Mutations in an antibody Fv designed against DNA polymerase subunit beta

The target is DNA polymerase subunit beta from Okeania sp. SIO2B3, possibly a single domain of it.

Target sequence: MLREQQKVNLKVILAERLKISYSEIAEFCQRWNITELALFGSVLQEDFYPNSDVDILVVYEPYCQLTLSKLLHMQEELETKFGRAVDLVEKAMIKNPYRLSNILKTYQVIYAKQ

Starting heavy (HC) and light (LC) chains, each numbered sequentially: VH: DVQLQESGPSLVKPSQTLSLTCSVTGDSISRRYWSWIRKFPGNRLEYMGYVNSNGDTYYNPSLKSRISITRDTSKNQYYLDLNSVTTEDTATYYCANVQGSYWGQGTLVTVSA VL: DIVLTQSPATLSVTPGNSVSLSCRASQSVDSDLHWYQQKSHESPRLLIKYASERASGIPSRFSGSGSGTDFTLSINSVETEDFGMYFCQQLNVYSSTFGGGTKLEIK

Computed backbone of the complex, before any changes:
């Protein structure tokens, strides 16, 4: 239960750890047909270091065709924007329900399509 | 710097299981997508399958009854098992990340009696 | 399955001349097409990703174009180190396929 303080200030995380604005994230999501984008893992916690990866969960628009090329292209773009490695996962591609459940317990949504 | 290296037997008898190891240095295998690809005589490439960052596997339908890709994150290795091989499985086998930016050197596996 | 058809099968060229290699997909792959070079006894080398983006360290004489079903790899002023096999690839969630390849050889 060490990570129950998942109410980390997202504005601080975005500005200081990721150096990106909410509007830049919204533009990315709209262009890539993403309906929800969330952070999880160490980026939300004290044990986030200069060389730590950023863990990101996305939900892709259900009427659009997701390919592995598109997922990897999105990941590369985010790596450029953040200046650090990104582990981008798409919610529907997670076959292991225990992995998904663990992510959903600790994640913080930063973009959701209205 | 990311490096991949294949290891395993160079000769396998028909009906046996071909088992290969990919050792990865310079990156954690638990955070990336990792694949096996083979090149047949005559320069034809075949994508065999991959394991994603969640440990889920996706296989070429032509192989799905015979192929298994597994990983050991504590050793930073992932594996190929191809069951019930025939001489038509003779090929150079490569491990690579799915993006295709890192490849092992390739290992020739000959299937022969 | 998406079939990738590469043409020509073999292309003979004098160094210094320019060439274009074709890859045609059996159905649209948008811009999700990638190009590799493979020289004898070497591993494949990623050249172009997402139809037109050069991979890291790839010389500017290599360029890619196209979208949908028709794709081209262009090599301006071919150098002697450019001879070898060239493959296109599409990468889907459940499958990936390679083209049959084009052999670029010295005239």
């Amino acid at each position: 239960m060490l990570r129950e303080q998942q109410k980390v200030n997202l504005k601080v995380i975005l500005a200081e750890r990721l150096k990106i604005s909410y509007s830049e994230i919204a533009e990315f999501c709209q262009r890539w047909n993403i309906t929800e984008l969330a952070l999880f893992g160490s980026v939300l916690q004290e044990d986030f270091y200069p060389n730590s990866d950023v863990d990101i969960l996305v939900v892709y628009e259900p009427y659009c065709q997701l390919t592995l090329s598109k997922l990897l292209h999105m990941q590369e773009e985010l790596e450029t924007k953040f200046g650090r490695a990104v582990d981008l996962v798409e919610k529907a591609m997670i076959k292991n329900p225990y992995r998904l459940s663990n992510i959903l317990k600790t994640y913080q949504v930063i973009y959701a399509k209205q | 710097d990311v490096q991949l290296q294949e290891s395993g037997p160079s000769l396998v008898k028909p009906s046996q299981t071909l088992s290969l190891t990919c050792s990865v240095t310079g990156d954690s295998i638990s955070r990336r997508y990792w694949s096996w690809i083979r090149k047949f005589p005559g320069n034809r490439l075949e994508y065999m399958g991959y394991v994603n960052s969640n440990g889920d596997t996706y296989y070429n339908p032509s192989l799905k009854s015979r192929i298994s890709i597994t990983r050991d994150t504590s050793k930073n290795q992932y594996y190929l098992d191809l069951n019930s091989v025939t001489t038509e499985d003779t090929a150079t086998y490569y491990c690579a990340n799915v993006q295709g930016s890192y490849w092992g050197q390739g290992t020739l596996v000959t299937v022969s009696a | 399955d998406i079939v990738l058809t590469q043409s020509p099968a073999t292309l003979s060229v004098t160094p210094g001349n320019s060439v274009s290699l074709s890859c045609r997909a059996s159905q649209s792959v948008d811009s999700d097409l990638h190009w590799y070079q493979q020289k004898s006894h070497e591993s494949p080398r990623l050249l172009i990703k997402y139809a037109s983006e050069r991979a890291s360290g790839i010389p500017s004489r290599f360029s890619g174009s196209g979208s949908g079903t028709d794709f081209t790899l262009s090599i301006n002023s071919v150098e002697t180190e450019d001879f070898g096999m060239y493959f296109c690839q599409q990468l889907n969630v459940y499958s990936s396929t390679f083209g049959g390849g084009t052999k670029l050889e010295i005239k």

All structures and outcomes described here are computed predictions, not experimental measurements.

Step 1. HC Q99A yields a binder predicted to grip the target more firmly than the starting design, and it becomes the running best. In CDR-H3, glutamine rests against target L72 and hydrogen bonds to target E76, whereas alanine only grazes them. LC L91 gains contact with target S69, but the contacts do not clearly explain the improvement.

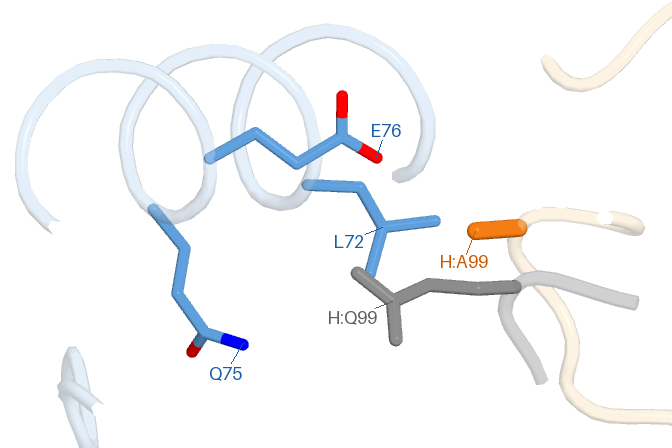
HC Q99A beside target L72, Q75 and E76, with the old side chain gray, the new one orange and target residues blue. Only one of the repeated predictions is pictured each time, with dashes for its possible hydrogen bonds; the discussion ignores those that don't recur across predictions.

Step 2. The predicted effect of LC L91V is to reduce binding sharply. This CDR-L3 position loses its backbone-to-backbone hydrogen bond with target S69, although its backbone still bonds to that residue. The LC H34 bond to target S69 and the LC D32 salt bridge to target K70 also disappear, suggesting that β-branched valine disturbs the surrounding polar network.

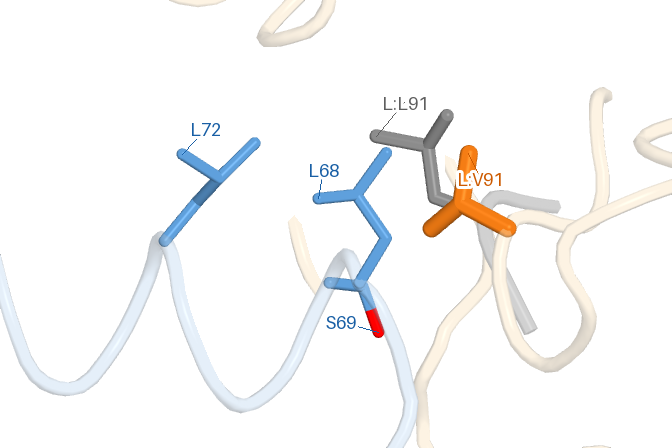
LC L91V with target L68, S69 and L72.

Step 3. LC V93F strengthens predicted binding and is carried forward. Valine at this CDR-L3 position has no steady contact in the running best, while phenylalanine reaches target L66, T67, L68, L71 and M93. The larger ring probably covers a mostly hydrophobic patch that valine cannot span.

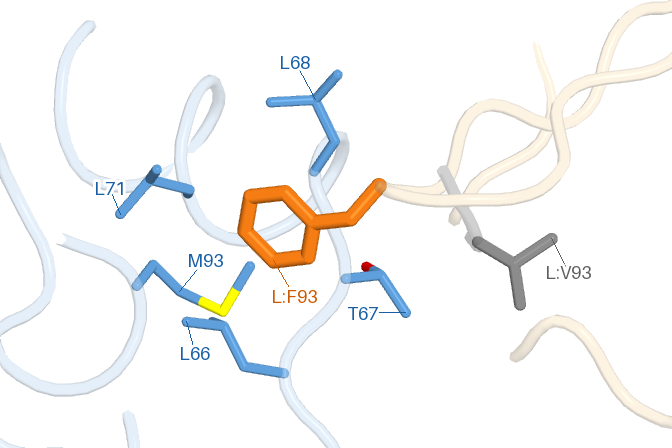
LC V93F with target L66, T67, L68, L71 and M93, the old binder superimposed on the new pose.

Step 4. LC N92D yields a binder expected to grip about as firmly as the running best, and it is not kept. Asparagine and aspartate are similar in shape, and both lie against target T67 from CDR-L3. The added charge finds no salt-bridge partner.

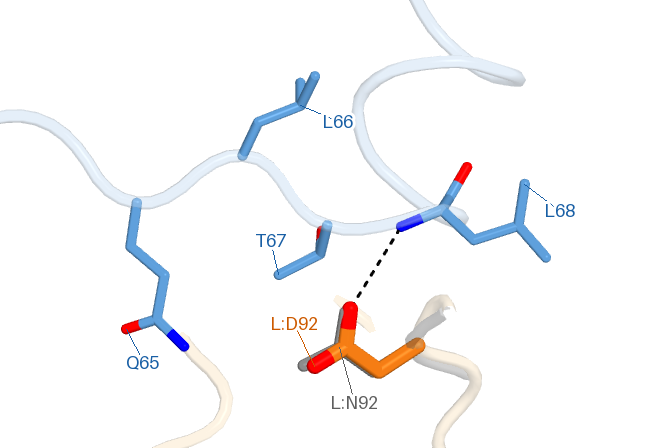
LC N92D with target Q65, L66, T67 and L68.

Step 5. What HC R32G, HC N54D and LC N92D together do to predicted binding is improve it, and all three join the running best. HC D54, in CDR-H2, adds a salt bridge to target R99, and LC D92 now hydrogen bonds to the backbone of target L68. HC position 32, in CDR-H1, has no steady contact before or after, and HC S53 loses its bond to target D87. The new charge pair is a plausible contributor, but its effect is not isolated.

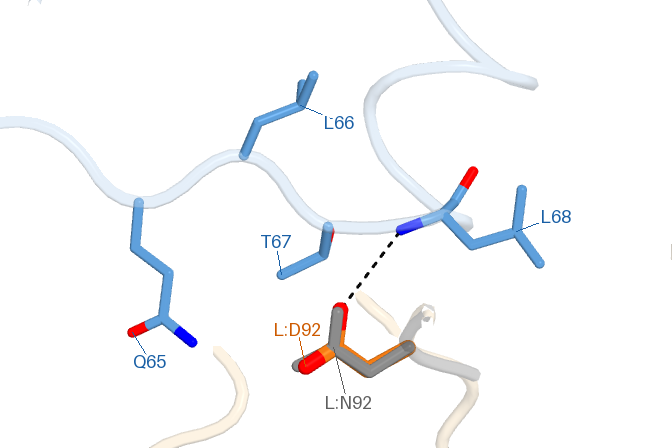
LC N92D near target Q65, L66, T67 and L68.

Step 6. HC D56E, LC D32T and LC H34T greatly weaken modelled binding. HC E56, in CDR-H2, preserves contact with target K95. In CDR-L1, however, T32 gives up the hydrogen bond to target T67 and the salt bridge to target K70, and T34 no longer bonds to target S69. These polar losses are the likelier cause, though the mutations are not separated.

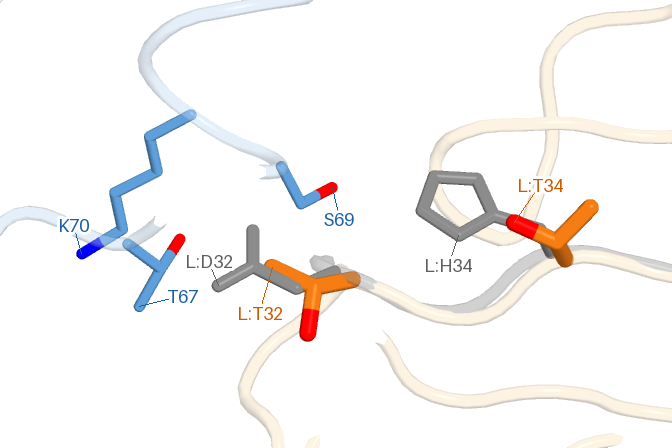
LC D32T and H34T with target T67, S69 and K70.

Step 7. LC Y50R yields a binder predicted to grip less firmly than the running best. The CDR-L2 tyrosine lies along target helix residues S69, L72, H73 and E76. Arginine forms a salt bridge with target E76 and still engages H73, but leaves S69 and L72. A charge pair apparently cannot replace the ring's broad coverage.

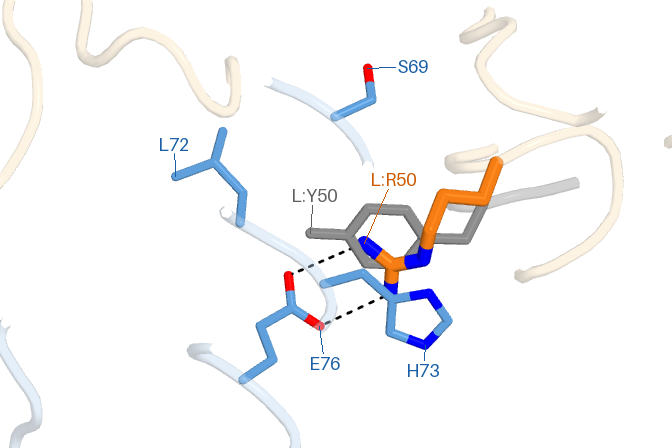
LC Y50R with target S69, L72, H73 and E76.

Step 8. HC V98A does essentially nothing to computed binding and is not retained. The CDR-H3 valine touches target L68, while alanine only skims target L68 and L72. Other binder residues also surround that leucine, which may make the valine dispensable.

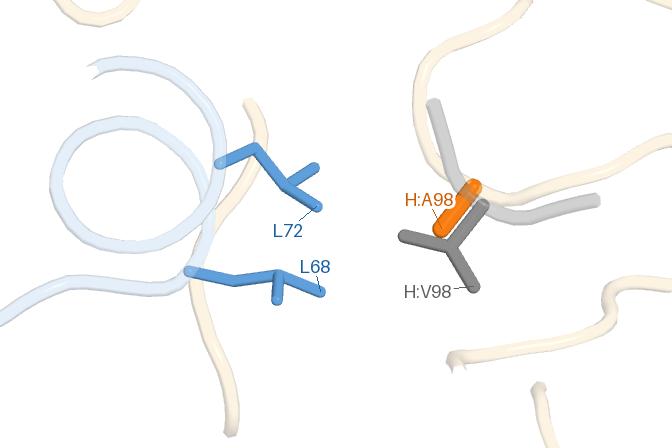
HC V98A with target L68 and L72.

Step 9. HC D54N, LC D92V and LC F93V weaken predicted binding. The salt bridge to target R99 becomes a hydrogen bond, LC V92 loses the bond to the backbone of target L68, and LC V93 reaches only target T67. Polar and hydrophobic contacts are lost together, so the cost cannot be assigned from this step.

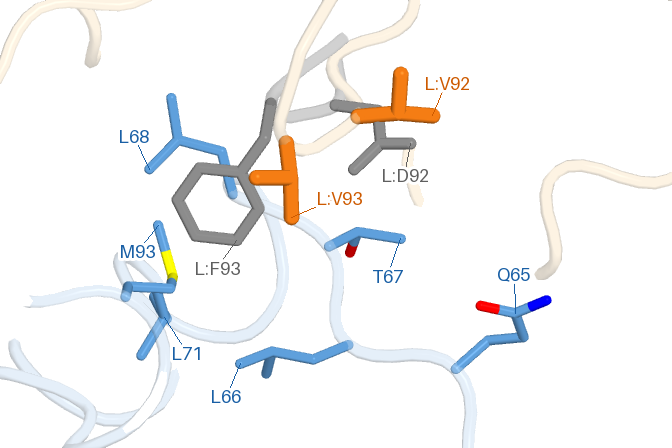
LC F93V and D92V with target T67, L68, L71 and M93.

Step 10. LC F93V alone yields a binder expected to grip less firmly than the running best. Valine touches target T67 and M93 but falls short of L66, L68 and L71. This mirrors step 3 and supports a role for the ring in burying those leucines.

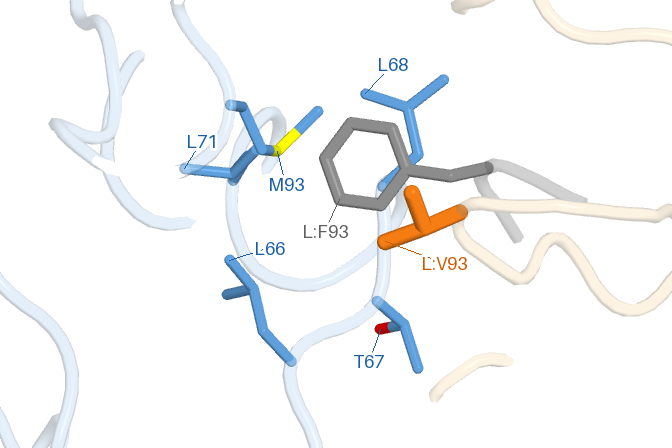
LC F93V with target L66, T67, L68, L71 and M93.

Step 11. The modelled effect of LC D32N, D92Y and F93I is to reduce binding severely. LC N32 hydrogen bonds to target T67 and S69 but lacks the charge to pair with K70. LC Y92 loses the bond to the backbone of target L68, and LC I93 misses target L66 and L71. Any of these losses may contribute.

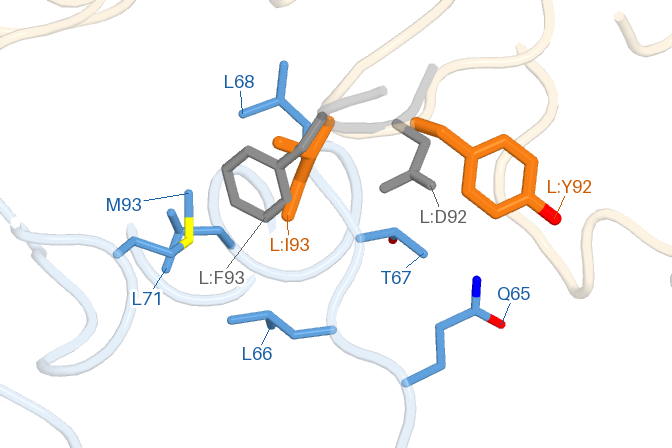
LC F93I and D92Y with target L66, T67, L68, L71 and M93.

Step 12. LC D30Y leaves predicted binding about unchanged, and aspartate stays. This CDR-L1 position trades a salt bridge with target K70 for ring contacts with target Q65, T67 and K70. The exchange may be even because LC D32 still pairs with the lysine.

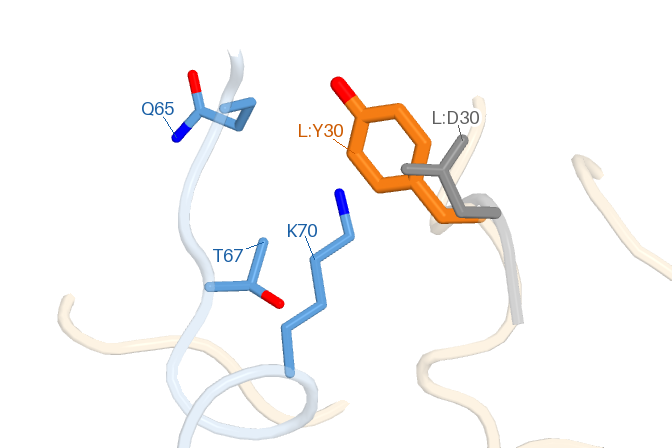
LC D30Y with target Q65, T67 and K70.

Step 13. HC R31K yields a binder computed to grip about as firmly as the running best, which stands. In CDR-H1, lysine keeps the salt bridge to target D53, adds another to target D55 and touches target D87. Either basic side chain appears to suit this acidic patch.

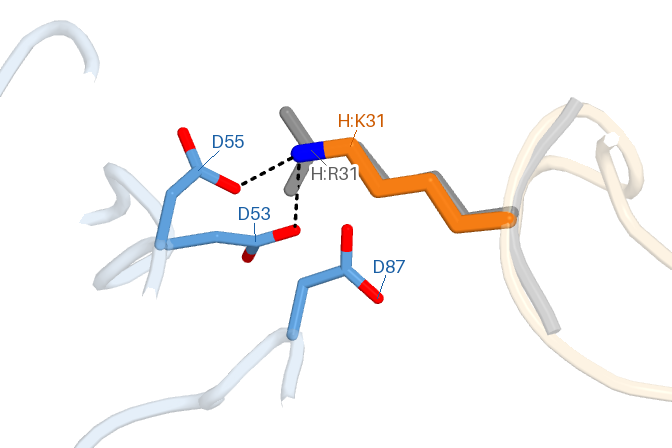
HC R31K with target D53, D55 and D87.

Step 14. What HC R31I, LC D32E and LC H34R do to predicted binding is reduce it. HC I31 cannot form the salt bridge to target D53. The longer LC E32 bonds to target S69 and H73 but loses its salt bridge to K70, and LC R34 drops the bond to target S69. Preserving charge at LC position 32 thus does not preserve the pairing here, though its share of the loss is unknown.

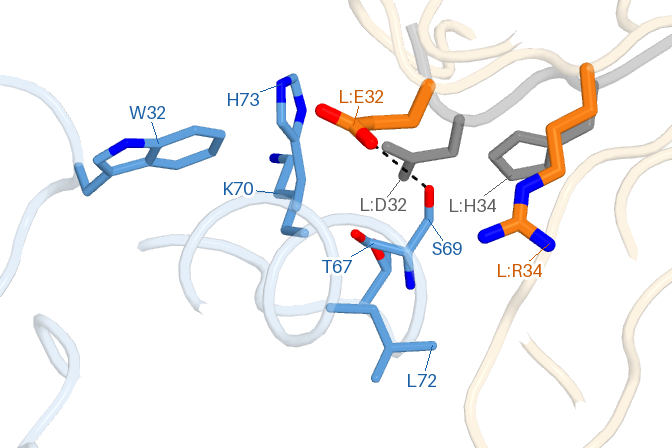
LC D32E and H34R with target T67, S69, K70, L72 and H73.

Step 15. HC D54E, HC A99Q and LC F93V greatly weaken computed binding. HC E54 still pairs with target R99 but approaches the like-charged target D87. HC Q99 rests on target L72 again, and LC V93 withdraws from the target leucines. The drop exceeds that of LC F93V alone, implying an added cost from one or both HC mutations.

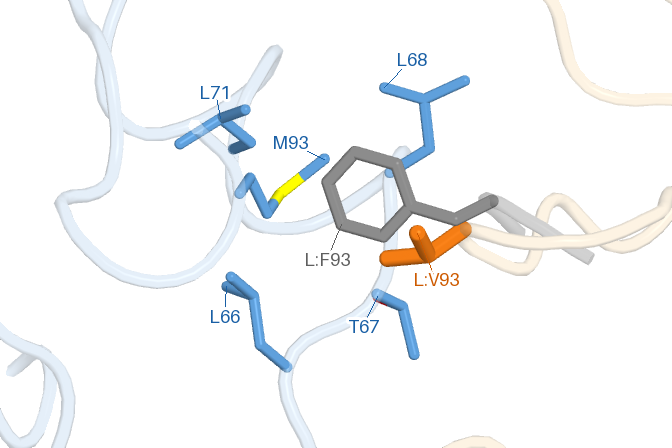
LC F93V near target L66, T67, L68, L71 and M93.

Step 16. LC K49H, D92F and F93V yield a binder predicted to grip less firmly than the running best. Framework residue H49 loses the salt bridge to target E76. LC F92 touches target Q65 and T67 without bonding to the L68 backbone, and LC V93 makes no lasting contact. Since LC F93V is unfavorable alone, the effect of the other two is unresolved.

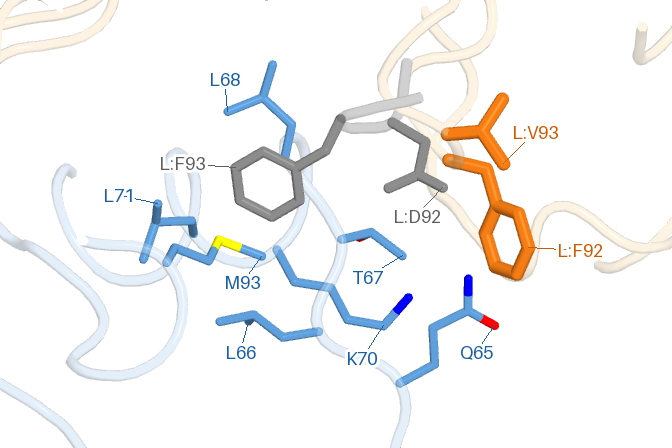
LC D92F and F93V with target Q65, T67, L68, L71 and M93.

Step 17. HC Y33S does essentially nothing to modelled binding and is not adopted. The CDR-H1 tyrosine contacts target L68, whereas serine has no steady partner. New contacts from HC T57 to target K95, and from HC Y58 to target M93 and K95, may compensate.

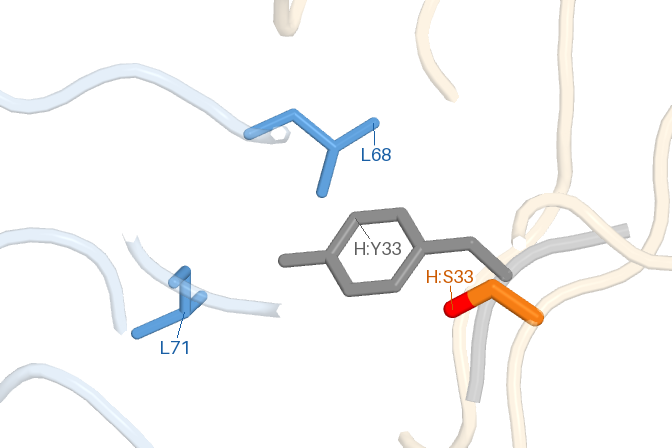
HC Y33S with target L68 and L71.

The best design overall is that of step 5, carrying HC R32G, N54D and Q99A with LC N92D and V93F. It is predicted to bind far better than the starting design, and its interface is modelled with confidence.

Final sequence: VH: DVQLQESGPSLVKPSQTLSLTCSVTGDSISRGYWSWIRKFPGNRLEYMGYVNSDGDTYYNPSLKSRISITRDTSKNQYYLDLNSVTTEDTATYYCANVAGSYWGQGTLVTVSA VL: DIVLTQSPATLSVTPGNSVSLSCRASQSVDSDLHWYQQKSHESPRLLIKYASERASGIPSRFSGSGSGTDFTLSINSVETEDFGMYFCQQLDFYSSTFGGGTKLEIK

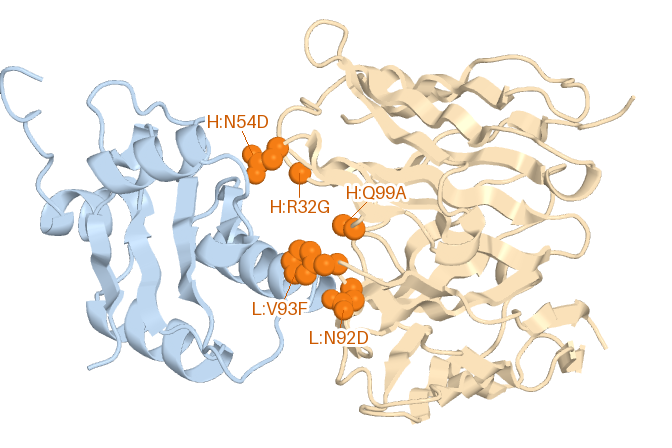
The final complex, with the target pale blue, the binder pale orange and side chains that differ from the start as orange spheres.

The predictions favor a binder whose light chain holds the target stretch from L66 to E76. They call for a large aromatic side chain at LC 93 over target L66, L68, L71 and M93, tyrosine at LC 50 along the helix, and leucine at LC 91 with its backbone bonded to target S69. Combined mutations suggest, less directly, keeping LC D32 paired with target K70 and LC H34 bonded to target S69. On the heavy chain, alanine is preferred to glutamine at position 99. HC D54 facing target R99, HC G32 and LC D92 are favored as a group.

Predicted binding tolerates HC R31K, Y33S and V98A and LC D30Y individually. The changes to avoid are valine at LC 91 or 93, arginine at LC 50, and combinations that break the polar network around target T67, S69 and K70.